The site on this MarR-type helix-turn-helix protein from Actinomycetes poses a problem of mixed chemistry. Its helices set leucines and small alanines among arginines and acidic side chains, so an antibody must cover nonpolar patches while accommodating the charges beside them.

Target sequence: MTTTPTVNPQIIGQAENAHKPLMARVLAPTGLTFHQWVTLNLTAANGGTVERELLVGRLTGALKIDDSAALQAITGLIDSALLEAQPATVELTDAGQARYREIRASIDEVMARVYRDIPAEDLAAAGRVLTLITARLNAEAAA

Starting antibody Fv: VH: QVQLVQSGPEVKKPGTSMKISCKASGFDLYNFTVQWVRQARGQRLEWIGWIEISYSIKNYAQKFQERVTITRDMSTSTAYMELSSLRSEDTAVYYCAALLNLLVDVEYWGQGTLVTVSS VL: DIQMTQSPSSLSASVGDRVTITCRASQSISEYLNWYQQKPGRAPKLLIYAAEFLASGVPSRFSGSGSGTDFTLTISSLQPEDFATYYCQQVGSDPGTFGQGTKLEIK

Modelled complex:
Amino acid sequence: MTTTPTVNPQIIGQAENAHKPLMARVLAPTGLTFHQWVTLNLTAANGGTVERELLVGRLTGALKIDDSAALQAITGLIDSALLEAQPATVELTDAGQARYREIRASIDEVMARVYRDIPAEDLAAAGRVLTLITARLNAEAAA
Amino acid sequence: QVQLVQSGPEVKKPGTSMKISCKASGFDLYNFTVQWVRQARGQRLEWIGWIEISYSIKNYAQKFQERVTITRDMSTSTAYMELSSLRSEDTAVYYCAALLNLLVDVEYWGQGTLVTVSS
Amino acid sequence: DIQMTQSPSSLSASVGDRVTITCRASQSISEYLNWYQQKPGRAPKLLIYAAEFLASGVPSRFSGSGSGTDFTLTISSLQPEDFATYYCQQVGSDPGTFGQGTKLEIK
């Protein structure tokens, strides 16, 4: 019996990197970038309408990208008519909502197979550890 | 308007079942985890269980394991909690809460559902 | 199940006071502890997660500390809107048990 390593920066990075090709495959037929997908996801999670400054802050925080890259993702979605600009907010269009649901369904199909048959307690424990580490890392970066 | 809307109050007889809905109004539950808690009058909050919406991964408190079923319907953005074999001590306000997996401090709560179990 | 014990059960304080509420776990829960504020007739509101990190939109007068079994919520300068019941919840293992609550009354 071989010993499995504990959670560490390299294992976290490898898991993220293994997700990337699958996400790229899902997004390829849509023409959307990963940042644009996260933008749609965050807008839907906020009820389909979100203040522009709040969305930029969530994108920069979650993705560790700068304001310019966050604004490029938002602008790209407006140019594609998936978001609509308002004075202080952005809003999912009917087309944006439909695209969000299509991508969500494709992701769920793939990820259900990947995450199958893992005990709920193991996933919960991993989630707790990663959440705590992320909060601590963010605090270190701000110091 | 972003909110979790729970089904209305219920009055139930002992031994029956109740099922509470928790609908995301104005947003989508994708990538949320929904937890269920209850609070009897004058008592502390009591944890019942949770469901991770995207993959339907769930866990229940052992106290409720034999009587509770938590489910979700992705097409209506609704989570459900059903409690069977009701007893008078199940009288409480039941809450759902949706926690965004991506941003752990983004958390929406339902308004609460009073369930009264009496003969 | 991990038992959570809060102290005090209630307290009275004046606007501007520094208030401290404690929470003790029956076994180590690392930093896996949340603090909630609940006003009468309303659902709880998350204040602090992972023992020390402030939730979005929560005023900086709130802070949390602790690890293992002993945890503290501090309000550095009490405001009139802080009248509420405060709960800790351990989230280190299921079931995520709550403390019995601390009722904060403003003189």

Nothing here rests on binding measurements: every structure and every effect is a prediction. Numbering runs sequentially along each chain. Antibody residues carry VH or VL, and all others belong to the target. Each design is compared with the reference, the best design up to that point.

Problem: What is the effect of alanine in place of VL Val91 and phenylalanine in place of VL Ser93, both in CDR-L3?

Solution: The design scores level with the reference, which stays. VL Ala91 makes a backbone hydrogen bond to target Arg128, which valine only grazed. The new ring, like the serine before it, merely brushes that arginine, so its bulk seems to go unused.

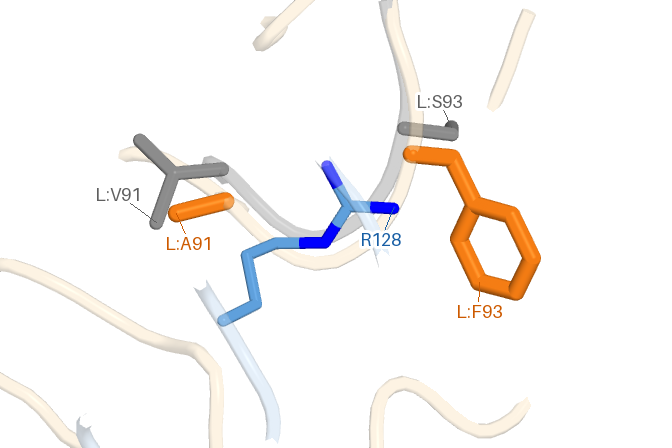
Alanine in place of VL Val91 and phenylalanine in place of VL Ser93 near target Arg128, with old side chains gray, new ones orange and target residues blue. The close-ups each come from a single predicted structure, whose polar contacts are dashed; the discussion ignores those that don't recur across predictions.

Problem: What follows from threonine in place of VH Val104 (CDR-H3) and asparagine in place of VL Gly92 (CDR-L3)?

Solution: The score is about unchanged, and neither mutation is kept. Threonine, shaped much like valine, still rests on target Thr131. VL Asn92 preserves the hydrogen bond to Arg128, which uses the backbone and needs no particular side chain.

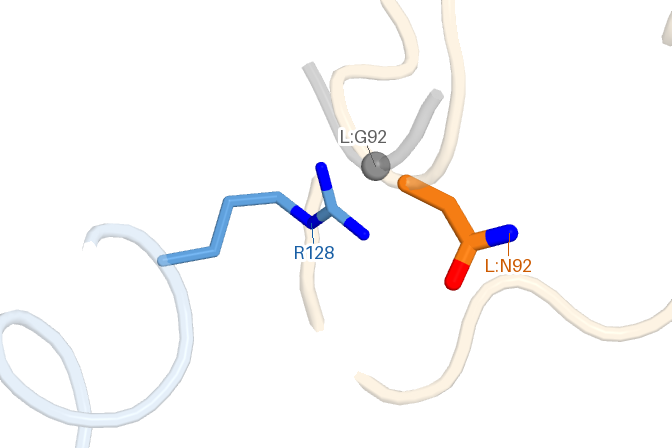
Asparagine in place of VL Gly92, with target Arg128.

Problem: How does a design fare with aspartate in place of VH Ser54 (CDR-H2) and tyrosine in place of VL Gly96 (CDR-L3)?

Solution: It scores above the reference and replaces it. Where serine grazed target Asp108, aspartate brings a like charge close, which is normally unfavorable. The tyrosine lightly touches Ala124 and Arg128, where glycine had no lasting contact. These contacts do not readily explain the gain.

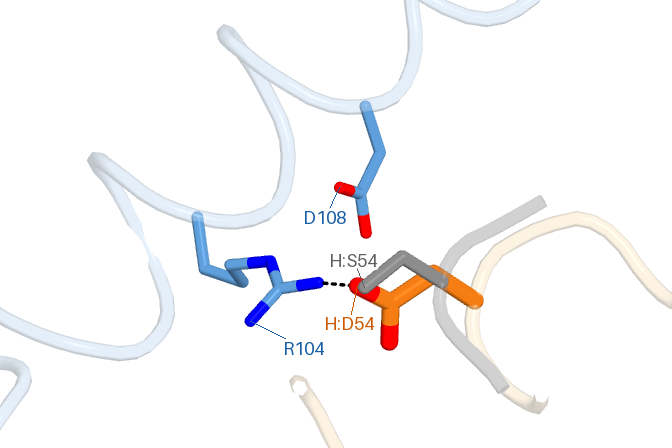
Aspartate in place of VH Ser54, with target Arg104 and Asp108.

Problem: What comes of phenylalanine in place of VH Leu100 (CDR-H3) and glutamate in place of VL Asp94 (CDR-L3)?

Solution: This pair scores above the reference, and both mutations carry forward. Leucine lay against target Ala45, whereas the ring covers Leu42 as well. The longer acid just reaches Ala124, while aspartate made no consistent contact. Wider nonpolar coverage is a plausible cause, though neither mutation is tested alone.

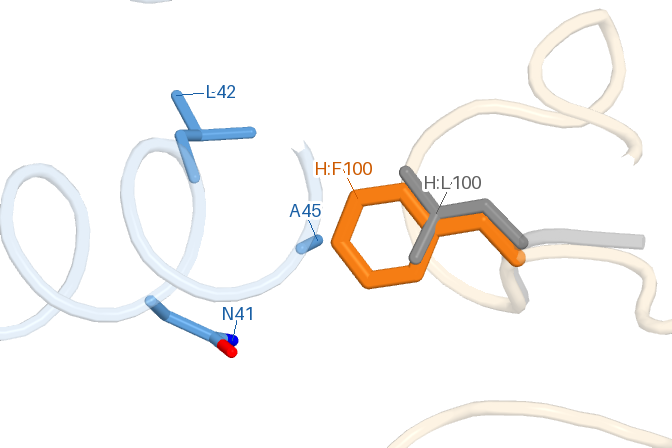
Phenylalanine in place of VH Leu100, with target Asn41, Leu42 and Ala45.

Problem: What happens with serine in place of VH Tyr30 (CDR-H1) and proline in place of VH Ile57 (CDR-H2)?

Solution: The design scores below the reference and is dropped. Tyrosine lay against target Trp37, Tyr100 and Arg104, but serine retains only Arg104. Proline keeps Ala120 and loses Leu123. VH Asn31 gains a hydrogen bond to Arg104, yet VH Asp28 loses its salt bridge there and VH Trp50 leaves Ala120. Thinner packing probably accounts for the decline.

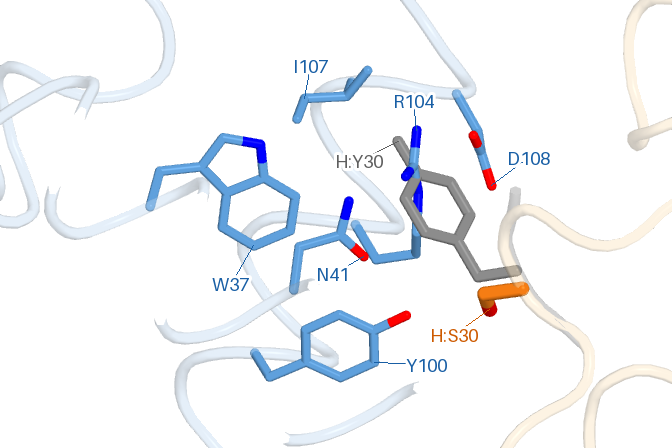
Serine in place of VH Tyr30, with target Trp37, Tyr100, Arg104 and their neighbors.

Problem: What is the result of tryptophan in place of VH Phe32 (CDR-H1) and isoleucine in place of VL Tyr32 (CDR-L1)?

Solution: The score falls far below the reference, so both are discarded. The larger ring still meets only target Ala45. Isoleucine keeps the tyrosine's contact with Arg128 but gives up Leu132. Lost nonpolar cover or crowding by tryptophan could be responsible, despite a new backbone hydrogen bond from VL Val91 to Arg128.

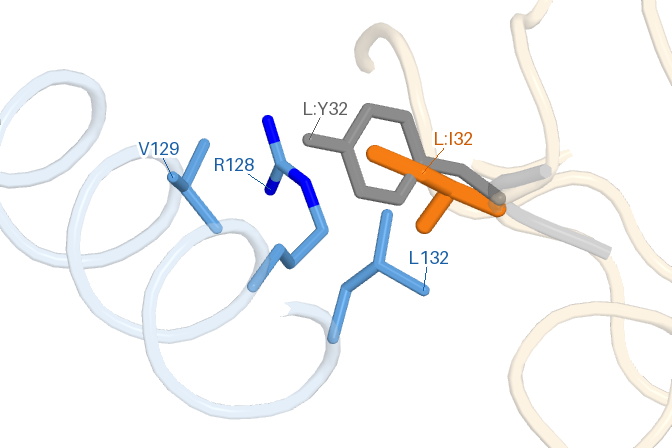
Isoleucine in place of VL Tyr32, with target Arg128, Val129 and Leu132.

Problem: How do lysine in place of VH Asp54 (CDR-H2) and leucine in place of VL Phe53 (CDR-L2) perform?

Solution: Together they score below the reference, which stands. Lysine settles against target Asp108, though without a salt bridge. The phenylalanine covered Ala135 and Arg136, while leucine only skims Ala135. Hydrogen bonds shift elsewhere, and VH Leu103 leaves Leu42. The lost packing may outweigh any relief of charge repulsion.

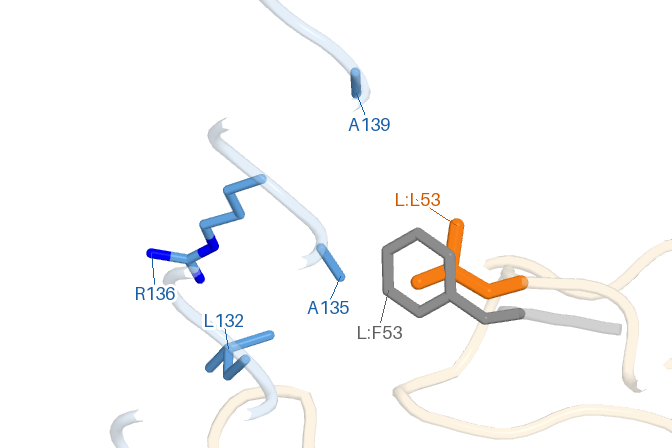
Leucine in place of VL Phe53, with target Leu132, Ala135, Arg136 and Ala139.

Problem: What changes with glycine in place of VH Asn31 (CDR-H1) and isoleucine in place of VL Val91 (CDR-L3)?

Solution: The design scores above the reference and takes over. Glycine gives up a hydrogen bond to target Asn41 and only grazes Arg104, while isoleucine touches Arg128 as faintly as valine did. Nearby, VH Asp54 now lies against Asp108 and forms a salt bridge with Arg104, which VH Asp28 releases to hydrogen-bond with Gln97. Glycine may permit this rearrangement, but its share is not isolated.

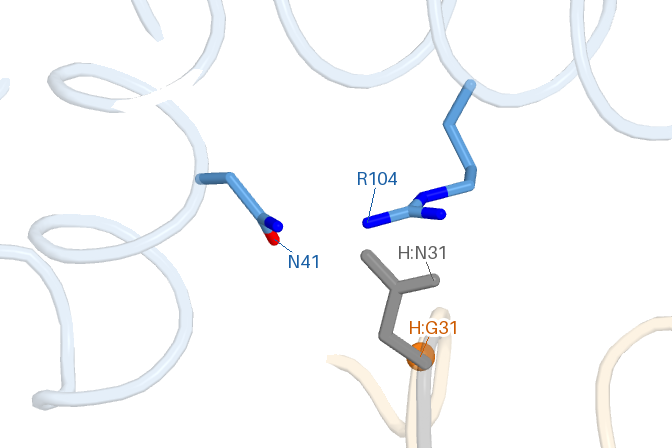
Glycine in place of VH Asn31, with target Asn41 and Arg104.

Problem: What does it do to restore serine in place of VH Asp54 and glycine in place of VL Tyr96?

Solution: The design scores far below the reference, and the reversions are rejected. Serine loses the salt bridge to target Arg104 and hardly meets Asp108, while glycine abandons the light contacts with Ala124 and Arg128. VH Asp28 returns from Gln97 to Arg104, evidently without compensating. The aspartate and tyrosine matter as a pair, but their separate contributions are unknown.

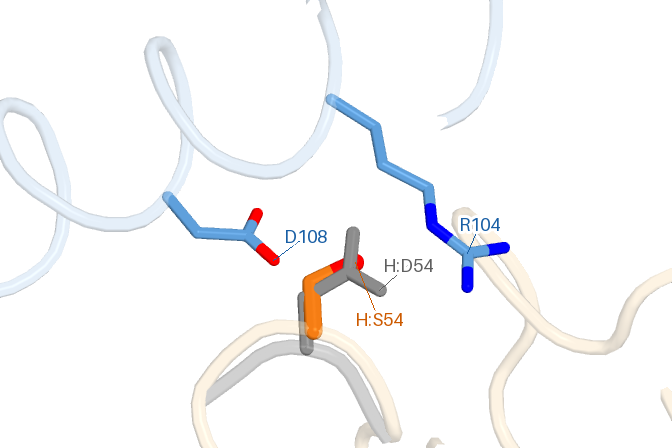
Serine in place of VH Asp54, with target Arg104 and Asp108.

Problem: Where do glycine in place of VH Tyr55 (CDR-H2) and arginine in place of VL Glu94 (CDR-L3) leave the design?

Solution: It scores far below the reference and is set aside. The tyrosine spanned target Asp108, Met111 and Ala112, none of which glycine holds. VH Trp50 also leaves Ala120, and VH Asp54 cedes Arg104 to VH Asp28. The arginine trades a faint touch on Ala124 for a salt bridge with Glu121, which apparently cannot offset the CDR-H2 losses.

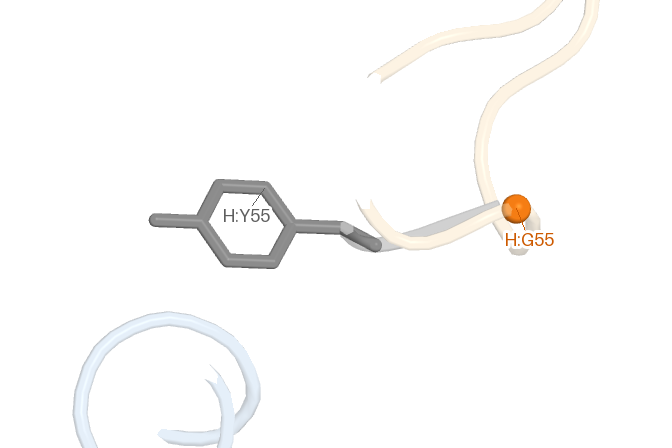
Glycine in place of VH Tyr55, with the old binder laid onto the new pose and no target residue close enough to be drawn.

Problem: What is the effect of tryptophan in place of VH Tyr30 (CDR-H1) and arginine in place of VL Ile91 (CDR-L3)?

Solution: The score roughly matches the reference, which is retained. Tryptophan stays on target Arg104 and exchanges Tyr100 for Arg101, seemingly an even trade. The new arginine, like isoleucine, scarcely reaches Arg128, which may be why its charge is tolerated.

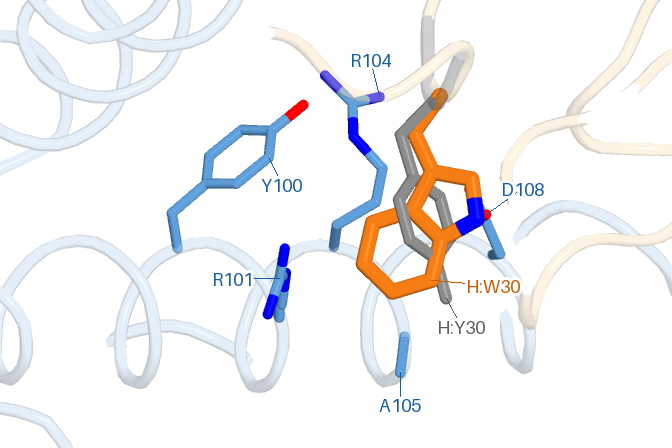
Tryptophan in place of VH Tyr30, with target Tyr100, Arg101, Arg104, Ala105 and Asp108.

Problem: What follows from tryptophan in place of VH Leu103 and valine in place of VH Tyr108, both in CDR-H3?

Solution: This design scores far below the reference and goes no further. Tryptophan meets the same target Leu42 and Arg58 as leucine, while valine cannot make the tyrosine's hydrogen bond to the Ala45 backbone. CDR-H1 also loses contacts with Ala45, Gln97 and Tyr100. The missing bond or the added bulk may unsettle both loops.

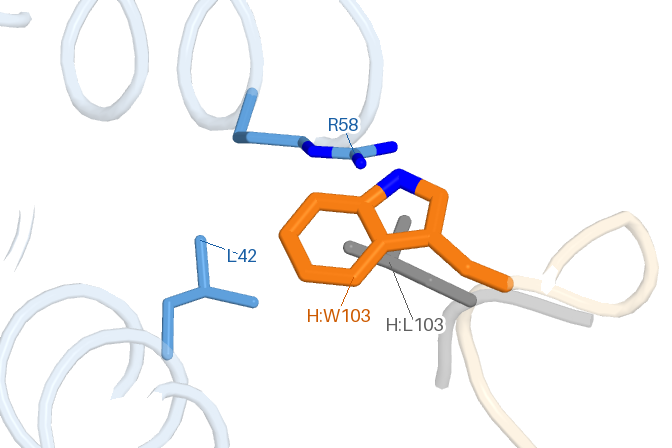
Tryptophan in place of VH Leu103, with target Leu42 and Arg58.

Problem: How does the design respond to tyrosine in place of VH Phe100 (CDR-H3) and threonine in place of VL Tyr32 (CDR-L1)?

Solution: It scores below the reference, and neither mutation survives. VH Tyr100 keeps target Leu42 and Ala45 and adds hydrogen bonds to Asn41. Threonine, however, only brushes Leu132, where the ring covered Arg128, Val129 and Leu132. Other contacts shift both ways. Both replacements of VL Tyr32 accompany a decline, suggesting that its ring matters.

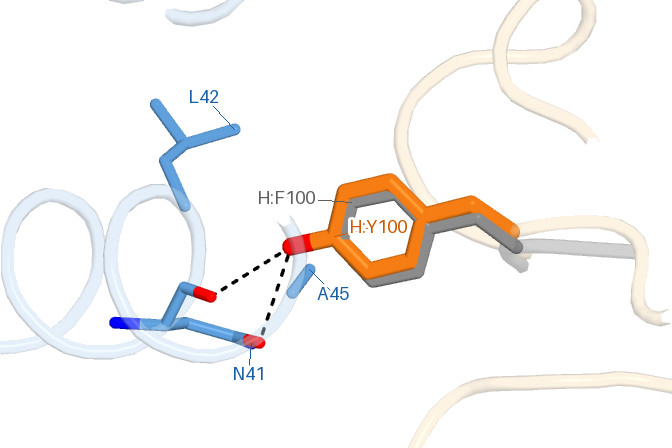
Tyrosine in place of VH Phe100, with target Asn41, Leu42 and Ala45.

Problem: What comes of arginine in place of VH Tyr30 (CDR-H1) and proline in place of VH Ile57 (CDR-H2)?

Solution: The design scores on a par with the reference, which remains. Arginine keeps target Arg104, loses Tyr100 and forms a salt bridge with Asp108. Proline holds Leu123 but not Ala120, and VH Asp28 loses Gln97 and Arg101. Since proline is tolerated here, serine looks the likelier cause of the earlier decline, although the reference has since changed.

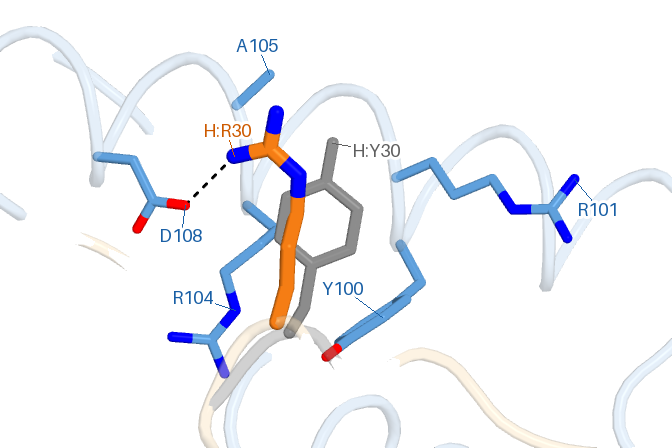
Arginine in place of VH Tyr30, with target Tyr100, Arg101, Arg104, Ala105 and Asp108.

The best design overall carries VH Gly31, VH Asp54, VH Phe100, VL Ile91, VL Glu94 and VL Tyr96. It scores far above the start, and its interface is predicted with confidence.

Final design: VH: QVQLVQSGPEVKKPGTSMKISCKASGFDLYGFTVQWVRQARGQRLEWIGWIEIDYSIKNYAQKFQERVTITRDMSTSTAYMELSSLRSEDTAVYYCAALFNLLVDVEYWGQGTLVTVSS VL: DIQMTQSPSSLSASVGDRVTITCRASQSISEYLNWYQQKPGRAPKLLIYAAEFLASGVPSRFSGSGSGTDFTLTISSLQPEDFATYYCQQIGSEPYTFGQGTKLEIK

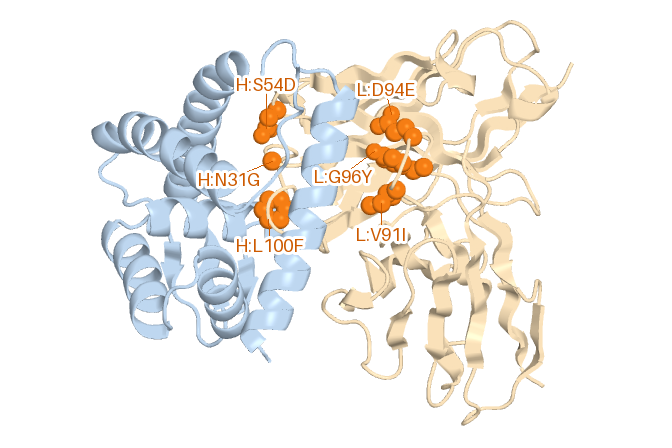
The whole final complex, with the target pale blue, the binder pale orange and side chains that differ from the start as orange spheres.

The predictions favor broad aromatic cover of this target's helices: VH Phe100 on Leu42 and Ala45, VH Tyr55 on Met111 and Ala112, VL Tyr32 on Arg128, Val129 and Leu132, and VL Phe53 on Ala135 and Arg136. VH position 30 appears to need a large side chain against Arg104, whether tyrosine, tryptophan or arginine. Acids meet the arginines, with VH Asp28 at Arg101, VH Asp54 at Arg104 and VL Glu31 at Arg136. The favored design also pairs VH Asp54 with VL Tyr96, has glycine at VH position 31, and keeps the hydrogen bond from VH Tyr108 to the Ala45 backbone. VL positions 91 to 93 seem tolerant.

With the caution that every mutation came paired, the predictions argue against shrinking the contact aromatics, putting tryptophan at VH position 32 or 103, or relying on a new polar bond to repay lost packing.